# Designing a minibinder against a MarR family regulator

Our target is a MarR family transcriptional regulator from a Gemmatimonadota bacterium, possibly just one domain of it.

The target sequence: MDKHRRGELTDRFVSVVDQLNRLMSGGNWVRLRILDLNVHHVNTLQVLNQNGPLRMSTIADHLGSTQSHATNVVKKLVDRKYLNRKSDPDDRRVVICEITAMGKLIADRYMELVTQRATSMAEVWDEEQLESVVACLELFCRDGAASRDRSGSGSG

Our starting design, a 68-residue minibinder: SDDDEEDEKYMKKLIKKIMKLAKKKDKKARKQLAKLLAPLVKFARKKGKKYRKEAREVLFYVFNAFPD

Computed backbone of the complex, before any changes:
């Protein structure tokens, strides 16, 4: 019983830590040194892994960035064979991005690392402390997403 | 202004405490750290964009400094 409740709180904590990492806009604060990828590259892989093929404009929206920046992020991932880029069969002017099998492995490795670190952190807190931290961070991330850098009024 | 200076002083002091605790590996320090995260977030949400940016950076450090 306690194990199930704690598992649910830990899953929520993992999710909110991942959301917090996605809100980092500086790039230089989050580095996957194993892969030489920044937070925007990882976020793009995660979004495509979770949602399937997406248009470039949708990727830009998820990154809270310009389409020019999203294009550069995608270019590196395509060069690395983590994504494929193709035209929409119904509209050849629309670019669709799709994660590859190798890209999925990278995205899964990132989530494994986040999960291990978040779970290790959560283990030192009792259930009340964990619930308080999770609830607090969920509200914080919600506010951050609502005022993200997409409109040029970023939280810095 | 005096209010802005006091807000900055409070935030700086809170971050300093959080950073000291985040560097420690013992369970007592990590439990005390949890008690400071809510005040940090509450203050940042109340005081605006500048403080939310600082809080986000501190929270990121805290969550990435834990794993051993």
């Amino acid at each position: 019983m306690d194990k199930h409740r704690r598992g649910e709180l830990t899953d929520r904590f993992v999710s909110v830590v991942d959301q917090l990492n996605r809100l980092m806009s500086g790039g230089n604060w989050v580095r996957l040194r194993i892969l030489d990828l920044n937070v925007h590259h990882v976020n793009t892989l995660q979004v495509l892994n979770q949602n399937g093929p997406l248009r470039m404009s949708t990727i830009a929206d998820h990154l809270g960035s310009t389409q020019s920046h999203a294009t550069n992020v995608v270019k590196k991932l395509v060069d690395r064979k983590y994504l494929n880029r193709k035209s929409d069969p119904d509209d050849r002017r629309v670019v669709i991005c799709e994660i590859t099998a190798m890209g999925k492995l990278i995205a899964d490795r990132y989530m494994e690392l986040v999960t291990q670190r978040a779970t290790s952190m959560a283990e030192v807190w009792d259930e009340e402390q964990l619930e308080s931290v999770v609830a607090c961070l969920e509200l914080f991330c919600r506010d951050g997403a609502a005022s993200r850098d997409r409109s040029g009024s970023g939280s810095g | 202004s005096d209010d802005d200076e006091e807000d900055e002083k409070y935030m700086k002091k809170l971050i300093k405490k959080i950073m000291k605790l985040a560097k420690k590996k013992d369970k007592k320090a990590r439990k005390q750290l949890a008690k400071l995260l809510a005040p940090l977030v509450k203050f940042a949400r109340k005081k605006g964009k500048k403080y939310r940016k600082e809080a986000r950076e501190v929270l990121f450090y805290v969550f990435n400094a834990f794993p051993d």

The site is largely helical and hydrophobic, drawing on the target's F13 to V39 and Y110 to D143, with some loop residues among them. The binder approaches it with its second and third helices and its C-terminal loop.

Every structure and binding verdict here comes from computation, and none has been checked by experiment. Each round mutates the best design so far, the incumbent, and is judged against it.

## L37→K

We begin with L37→K, and predicted binding is far weaker. This helix 2 leucine rests against the target's W125, and with lysine the complex can no longer be placed reliably. A charged group is probably costly in that greasy contact.

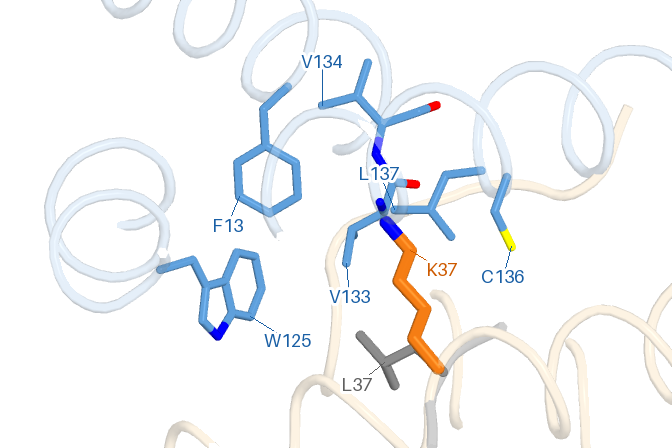
L37→K laid onto the earlier pose near the target's W125, V133 and L137, with the old side chain gray, the new one orange and target residues blue. Each close-up shows one of several predicted models, with close polar atoms joined by dashes; a bond that most other predictions lack is treated as absent in the text.

## K49→H

K49→H also sharply reduces predicted binding. The helix 3 lysine has no consistent partner on the target, yet the histidine variant finds no dependable binding position. The contacts do not explain this.

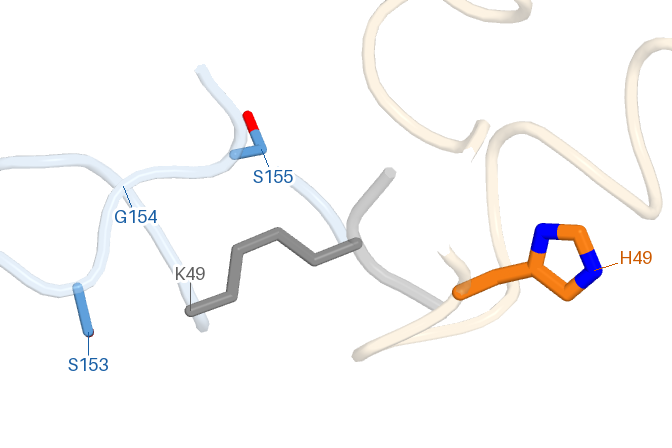
K49→H laid onto the earlier pose, with the target's S153, G154 and S155.

## V41→Y

V41→Y is expected to hurt. The valine, on helix 2, fits against the target's C136 and F140, whereas tyrosine leaves the docking uncertain. The space may suit a compact hydrophobic group better than a long ring.

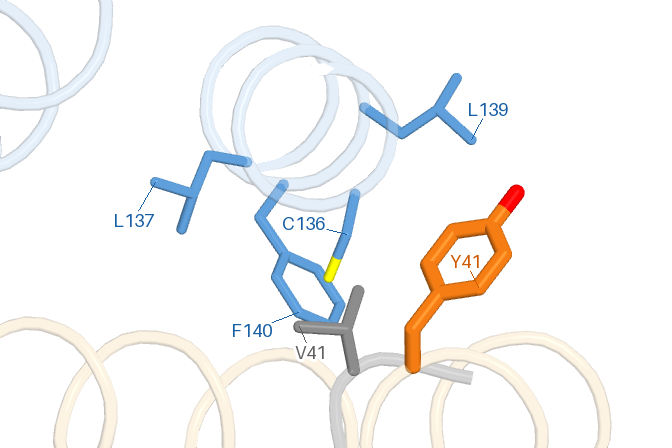
V41→Y with the target's C136, L137, L139 and F140.

## A65→P

With A65→P, predicted binding is stronger. Alanine in the binder's terminal loop has no lasting contact, but proline nestles against the target's Y110, L113 and V114. Its ring offers nonpolar surface and restricts the backbone, which plausibly settles the loop.

The binder's V62 also gains a backbone hydrogen bond to target R117, and its F66 trades target M121 for I34 and L113, while its R56 loses target L23. This becomes the incumbent.

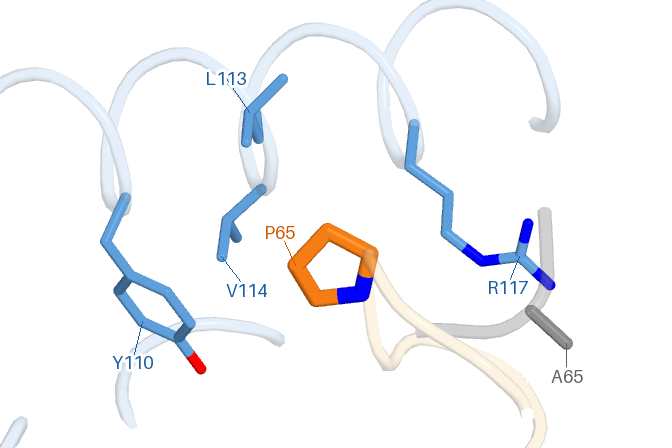
A65→P, the old binder laid onto the new pose, with the target's Y110, L113, V114 and R117.

## D68→Y

D68→Y leaves predicted binding essentially unchanged. The binder's last residue gives up a salt bridge with the target's R33 and leans on target V30 instead. One contact may offset the other, or neither may matter much. We keep aspartate.

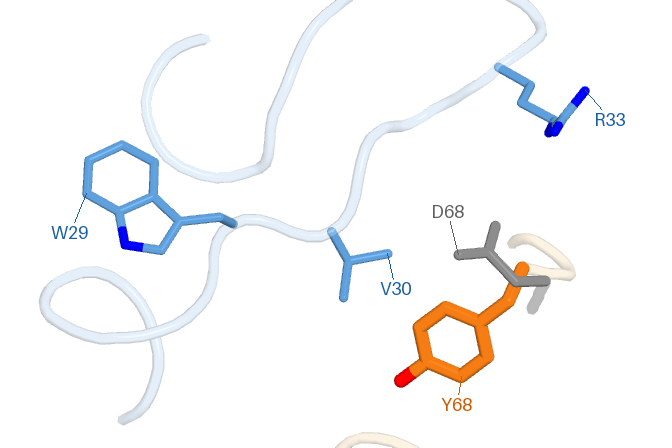
D68→Y with the target's W29, V30 and R33.

## R45→Y

Predicted binding is reduced by R45→Y. On helix 2, arginine lies along the target's L139 and F140 and forms a salt bridge with D143. Tyrosine retains the hydrophobic contacts but loses the bridge, though that alone does not establish the cause. Arginine stays.

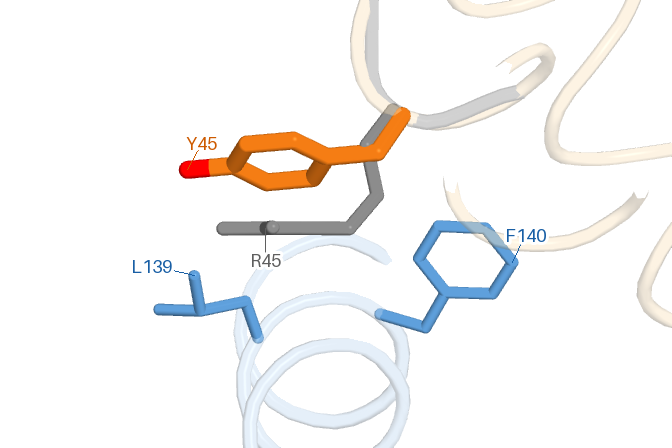
R45→Y, the old binder laid onto the new pose, with the target's L139 and F140.

## F63→E

F63→E is expected to hurt badly. This helix 3 phenylalanine sits in a pocket lined by the target's F13, V17, L20, M121 and L137. With glutamate, no trustworthy complex emerges, presumably because a charge would be buried among nonpolar side chains.

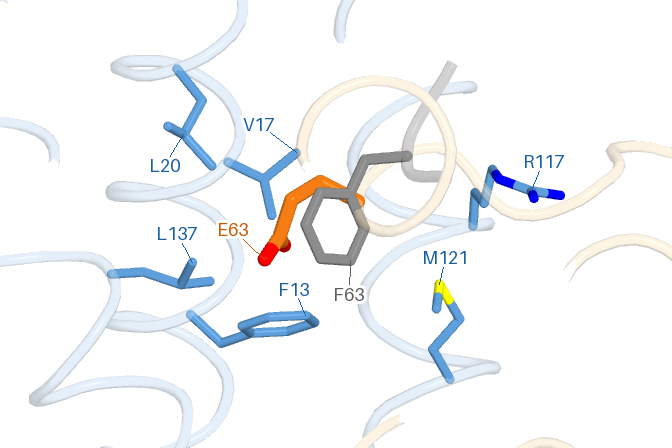
F63→E laid onto the earlier pose, with the target's F13, V17, L20, M121 and L137.

## K35→Y

K35→Y makes no real difference to predicted binding. Either side chain at this helix 2 position only grazes the target's Q129. Elsewhere, binder R56 reaches target L23 and binder F66 reaches target Y110, without evident benefit. The incumbent stands.

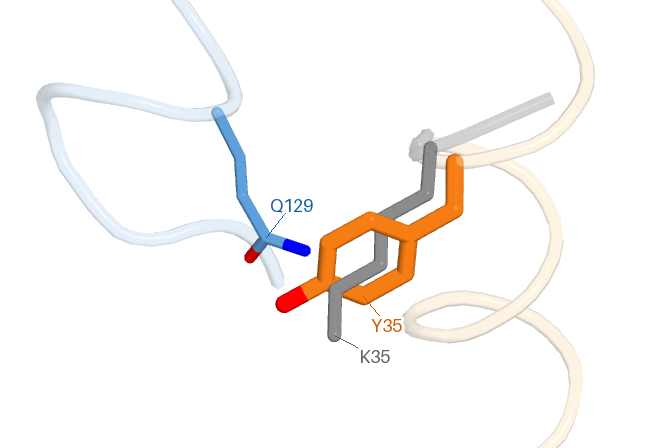
K35→Y beside the target's Q129.

## R45→S

For R45→S, predicted binding is about the same. Serine only brushes the target's F140 and D143, and binder F66 loses target I34. Notice that the salt bridge disappears here too, so its loss cannot by itself explain the tyrosine result. Perhaps the rigid ring is the problem. We retain arginine.

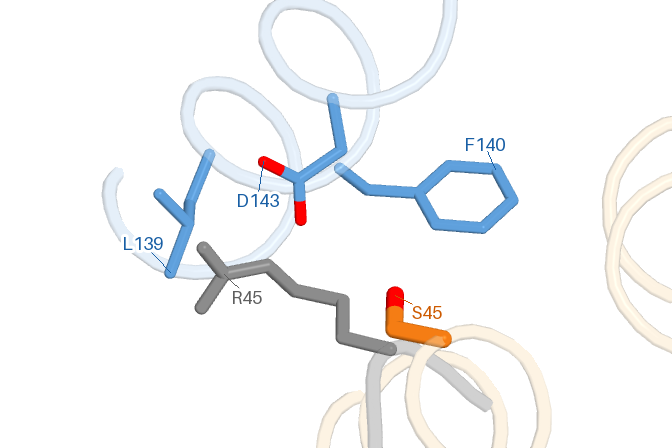
R45→S with the target's L139, F140 and D143.

## A34→G + P67→A

Together, A34→G + P67→A improve predicted binding. On helix 2, alanine rests on the target's W125, while glycine only skims W125, Q129 and V133. In the loop, proline has no stable contact, and alanine lightly meets target V30.

The gains appear elsewhere: binder N64 hydrogen-bonds to target Y110, binder F66 settles against that same tyrosine, and binder R56 regains target L23. A closer helix or a freer loop could be responsible, but we cannot separate the mutations. Both are carried forward.

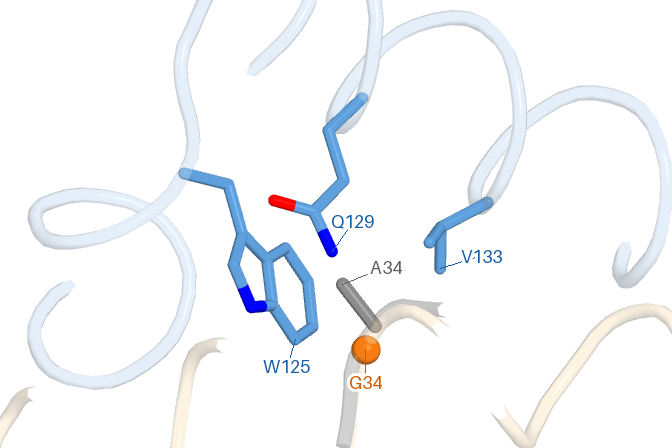
A34→G with the target's W125, Q129 and V133.

## F63→Q

Predicted binding is much weaker with F63→Q. As with glutamate, the binder loses any credible placement. Glutamine is neutral, so charge is not the whole story: the target's pocket around F13, L20 and L137 appears to need hydrophobic bulk.

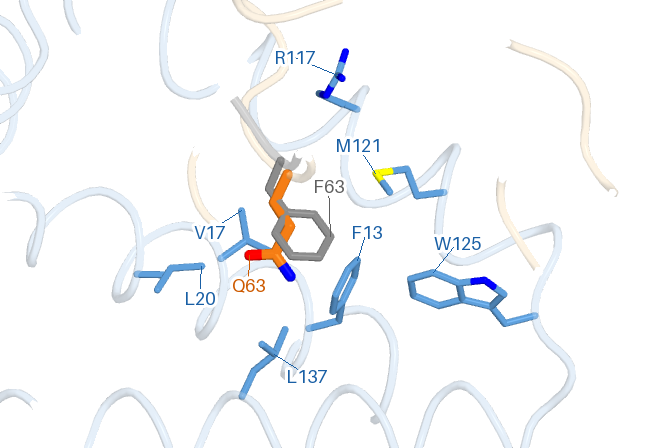
F63→Q laid onto the earlier pose, with the target's F13, V17, L20, M121 and L137.

## K31→L

K31→L has little effect on predicted binding. Leucine preserves this helix 2 position's contact with the target's V124 but drops the backbone hydrogen bond to Q129, and binder R30 slips off V124. We do not adopt it.

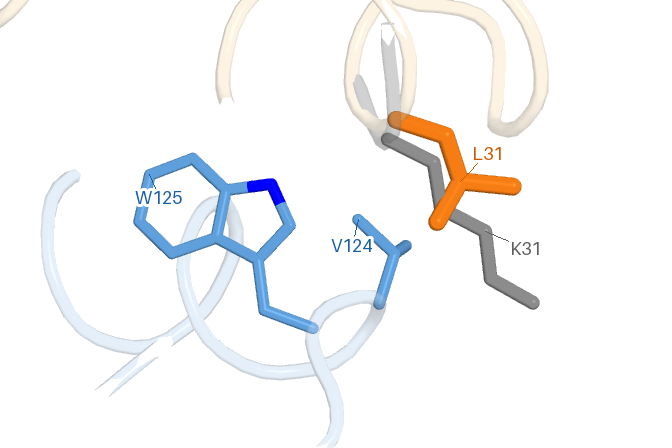
K31→L with the target's V124 and W125.

## K31→M

K31→M likewise leaves predicted binding unchanged. Methionine meets the target's V124 and lacks the bond to Q129, while binder R30 loses a hydrogen bond to target S120. Lysine's hydrocarbon stem seems to serve V124 just as well, and it remains.

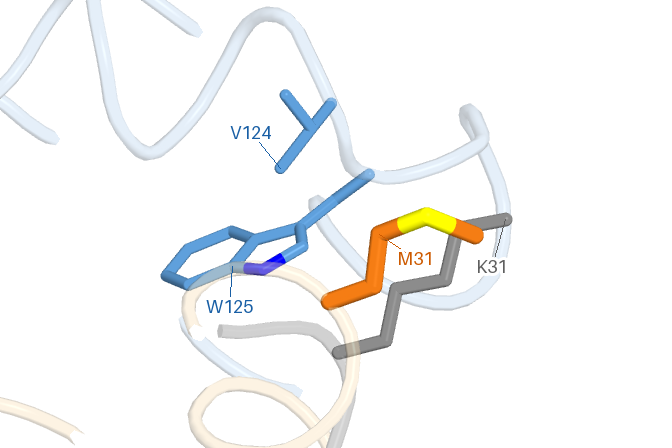
K31→M with the target's V124 and W125.

## P65→R + D68→E

The pair P65→R + D68→E is expected to hurt. In the incumbent, proline contacts the target's L113, V114 and R117, and aspartate now forms its salt bridge with R117. Neither replacement holds a partner, and the binder shifts.

New contacts, including binder F66 with target M121, come alongside losses such as binder F60 with target V39. Since D68→Y was tolerated earlier, losing the proline is the likelier cause, although this round does not isolate it. Neither mutation is kept.

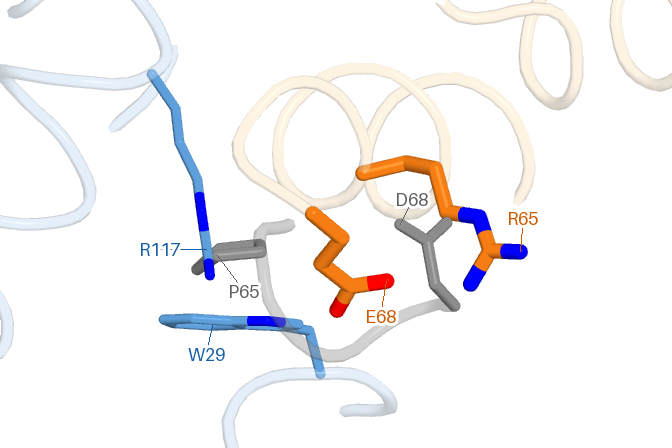
P65→R + D68→E, the old binder laid onto the new pose, with the target's W29 and R117.

## A55→K

A55→K greatly reduces predicted binding. The small helix 3 alanine lies directly against the target's F140, and the lysine variant has no well-defined bound arrangement. There is probably too little room for a long, charged side chain.

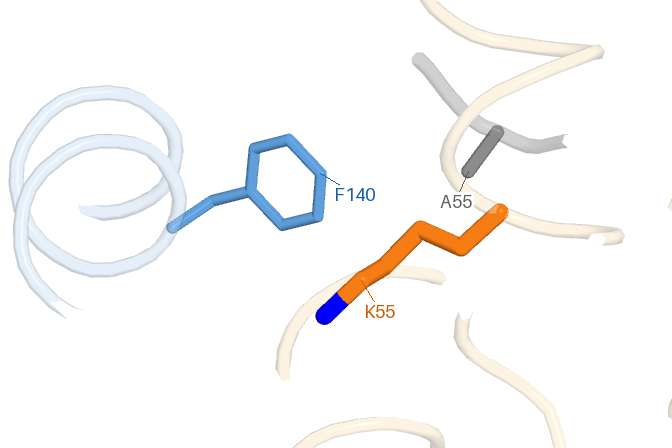
A55→K laid onto the earlier pose, with the target's F140.

## V62→M

With V62→M, predicted binding holds steady. This helix 3 position hydrogen-bonds to the target's R117 through its backbone, which methionine does equally well. Valine remains.

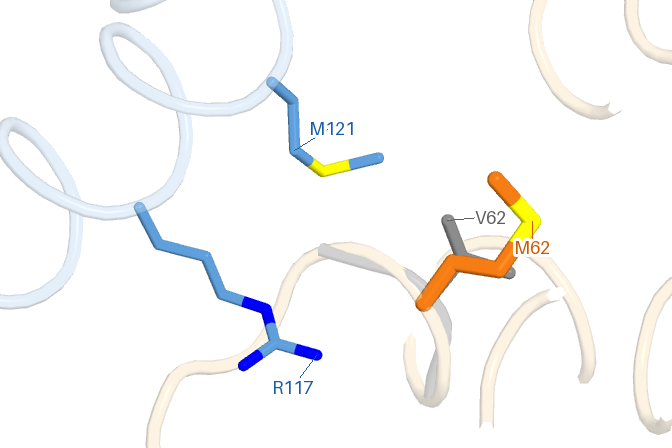
V62→M with the target's R117 and M121.

## F66→Y

F66→Y is roughly neutral for predicted binding. Tyrosine keeps the loop's contacts with the target's L32, Y110 and L113, and adds R33 and I34, including a backbone-to-backbone hydrogen bond with R33. Binder K42 also reaches target C136. More contacts need not mean a better design, and the shared aromatic ring may be what counts. We keep phenylalanine.

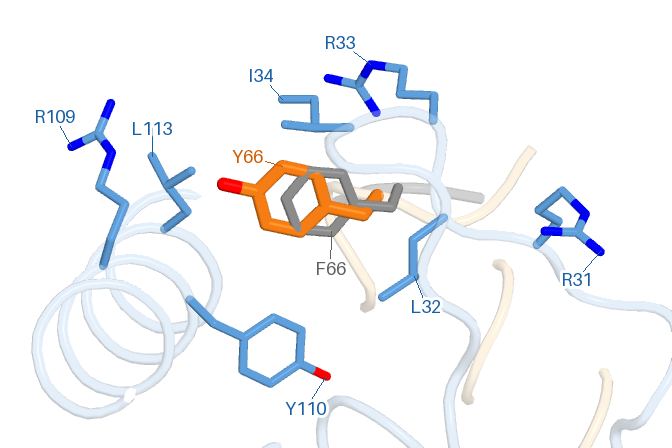
F66→Y with the target's L32, R33, I34, Y110 and L113.

## R30→Y

R30→Y is expected to help. The helix 2 arginine hydrogen-bonds to the target's S120 and lies against M121 and V124. Tyrosine covers S120 and M121, preserves the backbone bond to W125, and hydrogen-bonds to R117. Replacing a positive charge near that target arginine with a hydrogen-bonding ring plausibly suits the surface better.

Binder G34 picks up a backbone bond to target Q129 as binder K31 loses its own, along with its V124 contact. Binder K42 and N64 gain packing against target C136 and Y110, respectively, while binder L37 loses target V133. We have a new incumbent.

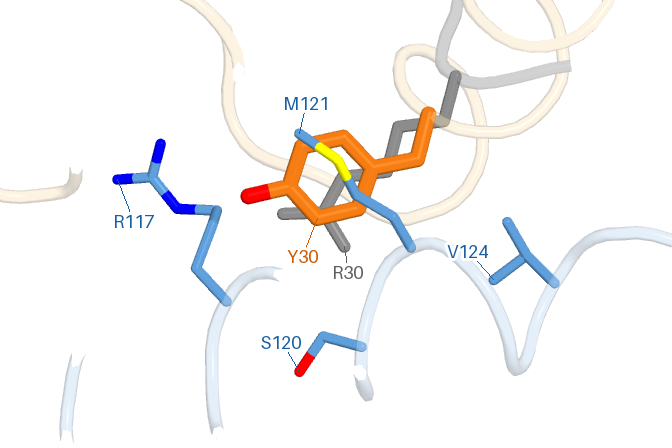
R30→Y with the target's R117, S120, M121 and V124.

## V41→T + N64→Y

Predicted binding is weaker with V41→T + N64→Y. Threonine, similar to valine in size but more polar, keeps the target's F140 and loses C136. In the loop, tyrosine spreads across target N21, L32 and Y110 but forfeits asparagine's hydrogen bond to Y110.

Despite small gains elsewhere, backbone bonds from binder G34 to target Q129 and binder F66 to target R33 disappear. Either mutation could be responsible, and neither is kept.

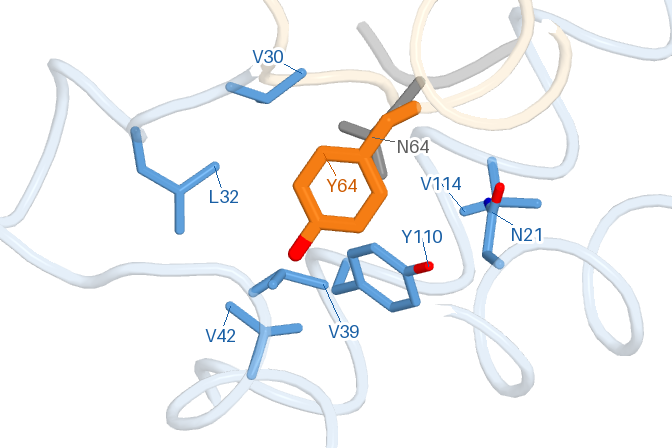
N64→Y with the target's N21, L32, V39 and Y110.

## R30→Y + A34→G + A65→P + P67→A

The best design overall carries these four mutations. Its predicted binding is far stronger than the starting design's, and its interface is modelled with confidence.

Its sequence: SDDDEEDEKYMKKLIKKIMKLAKKKDKKAYKQLGKLLAPLVKFARKKGKKYRKEAREVLFYVFNPFAD

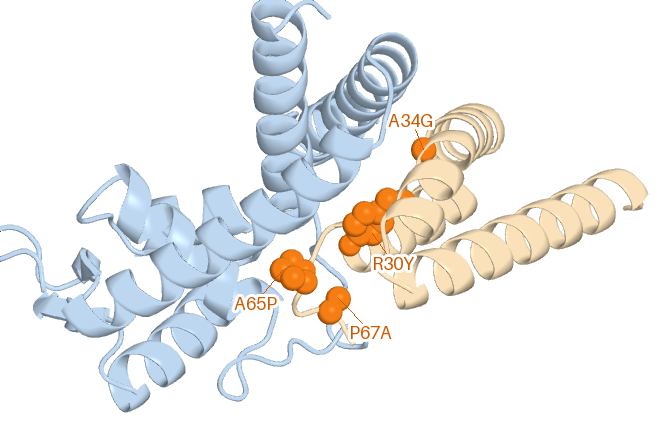
The final complex, with the target pale blue, the binder pale orange and side chains that differ from the start as orange spheres.

So what does this target want? The predictions favor a hydrophobic core, with binder F63 in the pocket of target F13, V17, L20, M121 and L137, and binder L37 against target W125. Beside target F140, they favor compact, nonpolar V41 and A55. The binder's L59 and F60 extend this core, though neither is varied here.

Around the core, they favor binder Y30 near target R117, binder P65 against target L113 and V114, and an aromatic ring at binder position 66. The binder's G34 and A67 are supported only as a pair, and its N64 supplies a hydrogen bond to target Y110. Binder positions 31, 35, 62 and 68 tolerate the replacements tried, and the salt bridges from 45 and 68 look dispensable.

In the binder, the predictions argue against polar residues at 63, lysine at 37 or 55, tyrosine at 41 or 45 and, for reasons the contacts do not reveal, histidine at 49.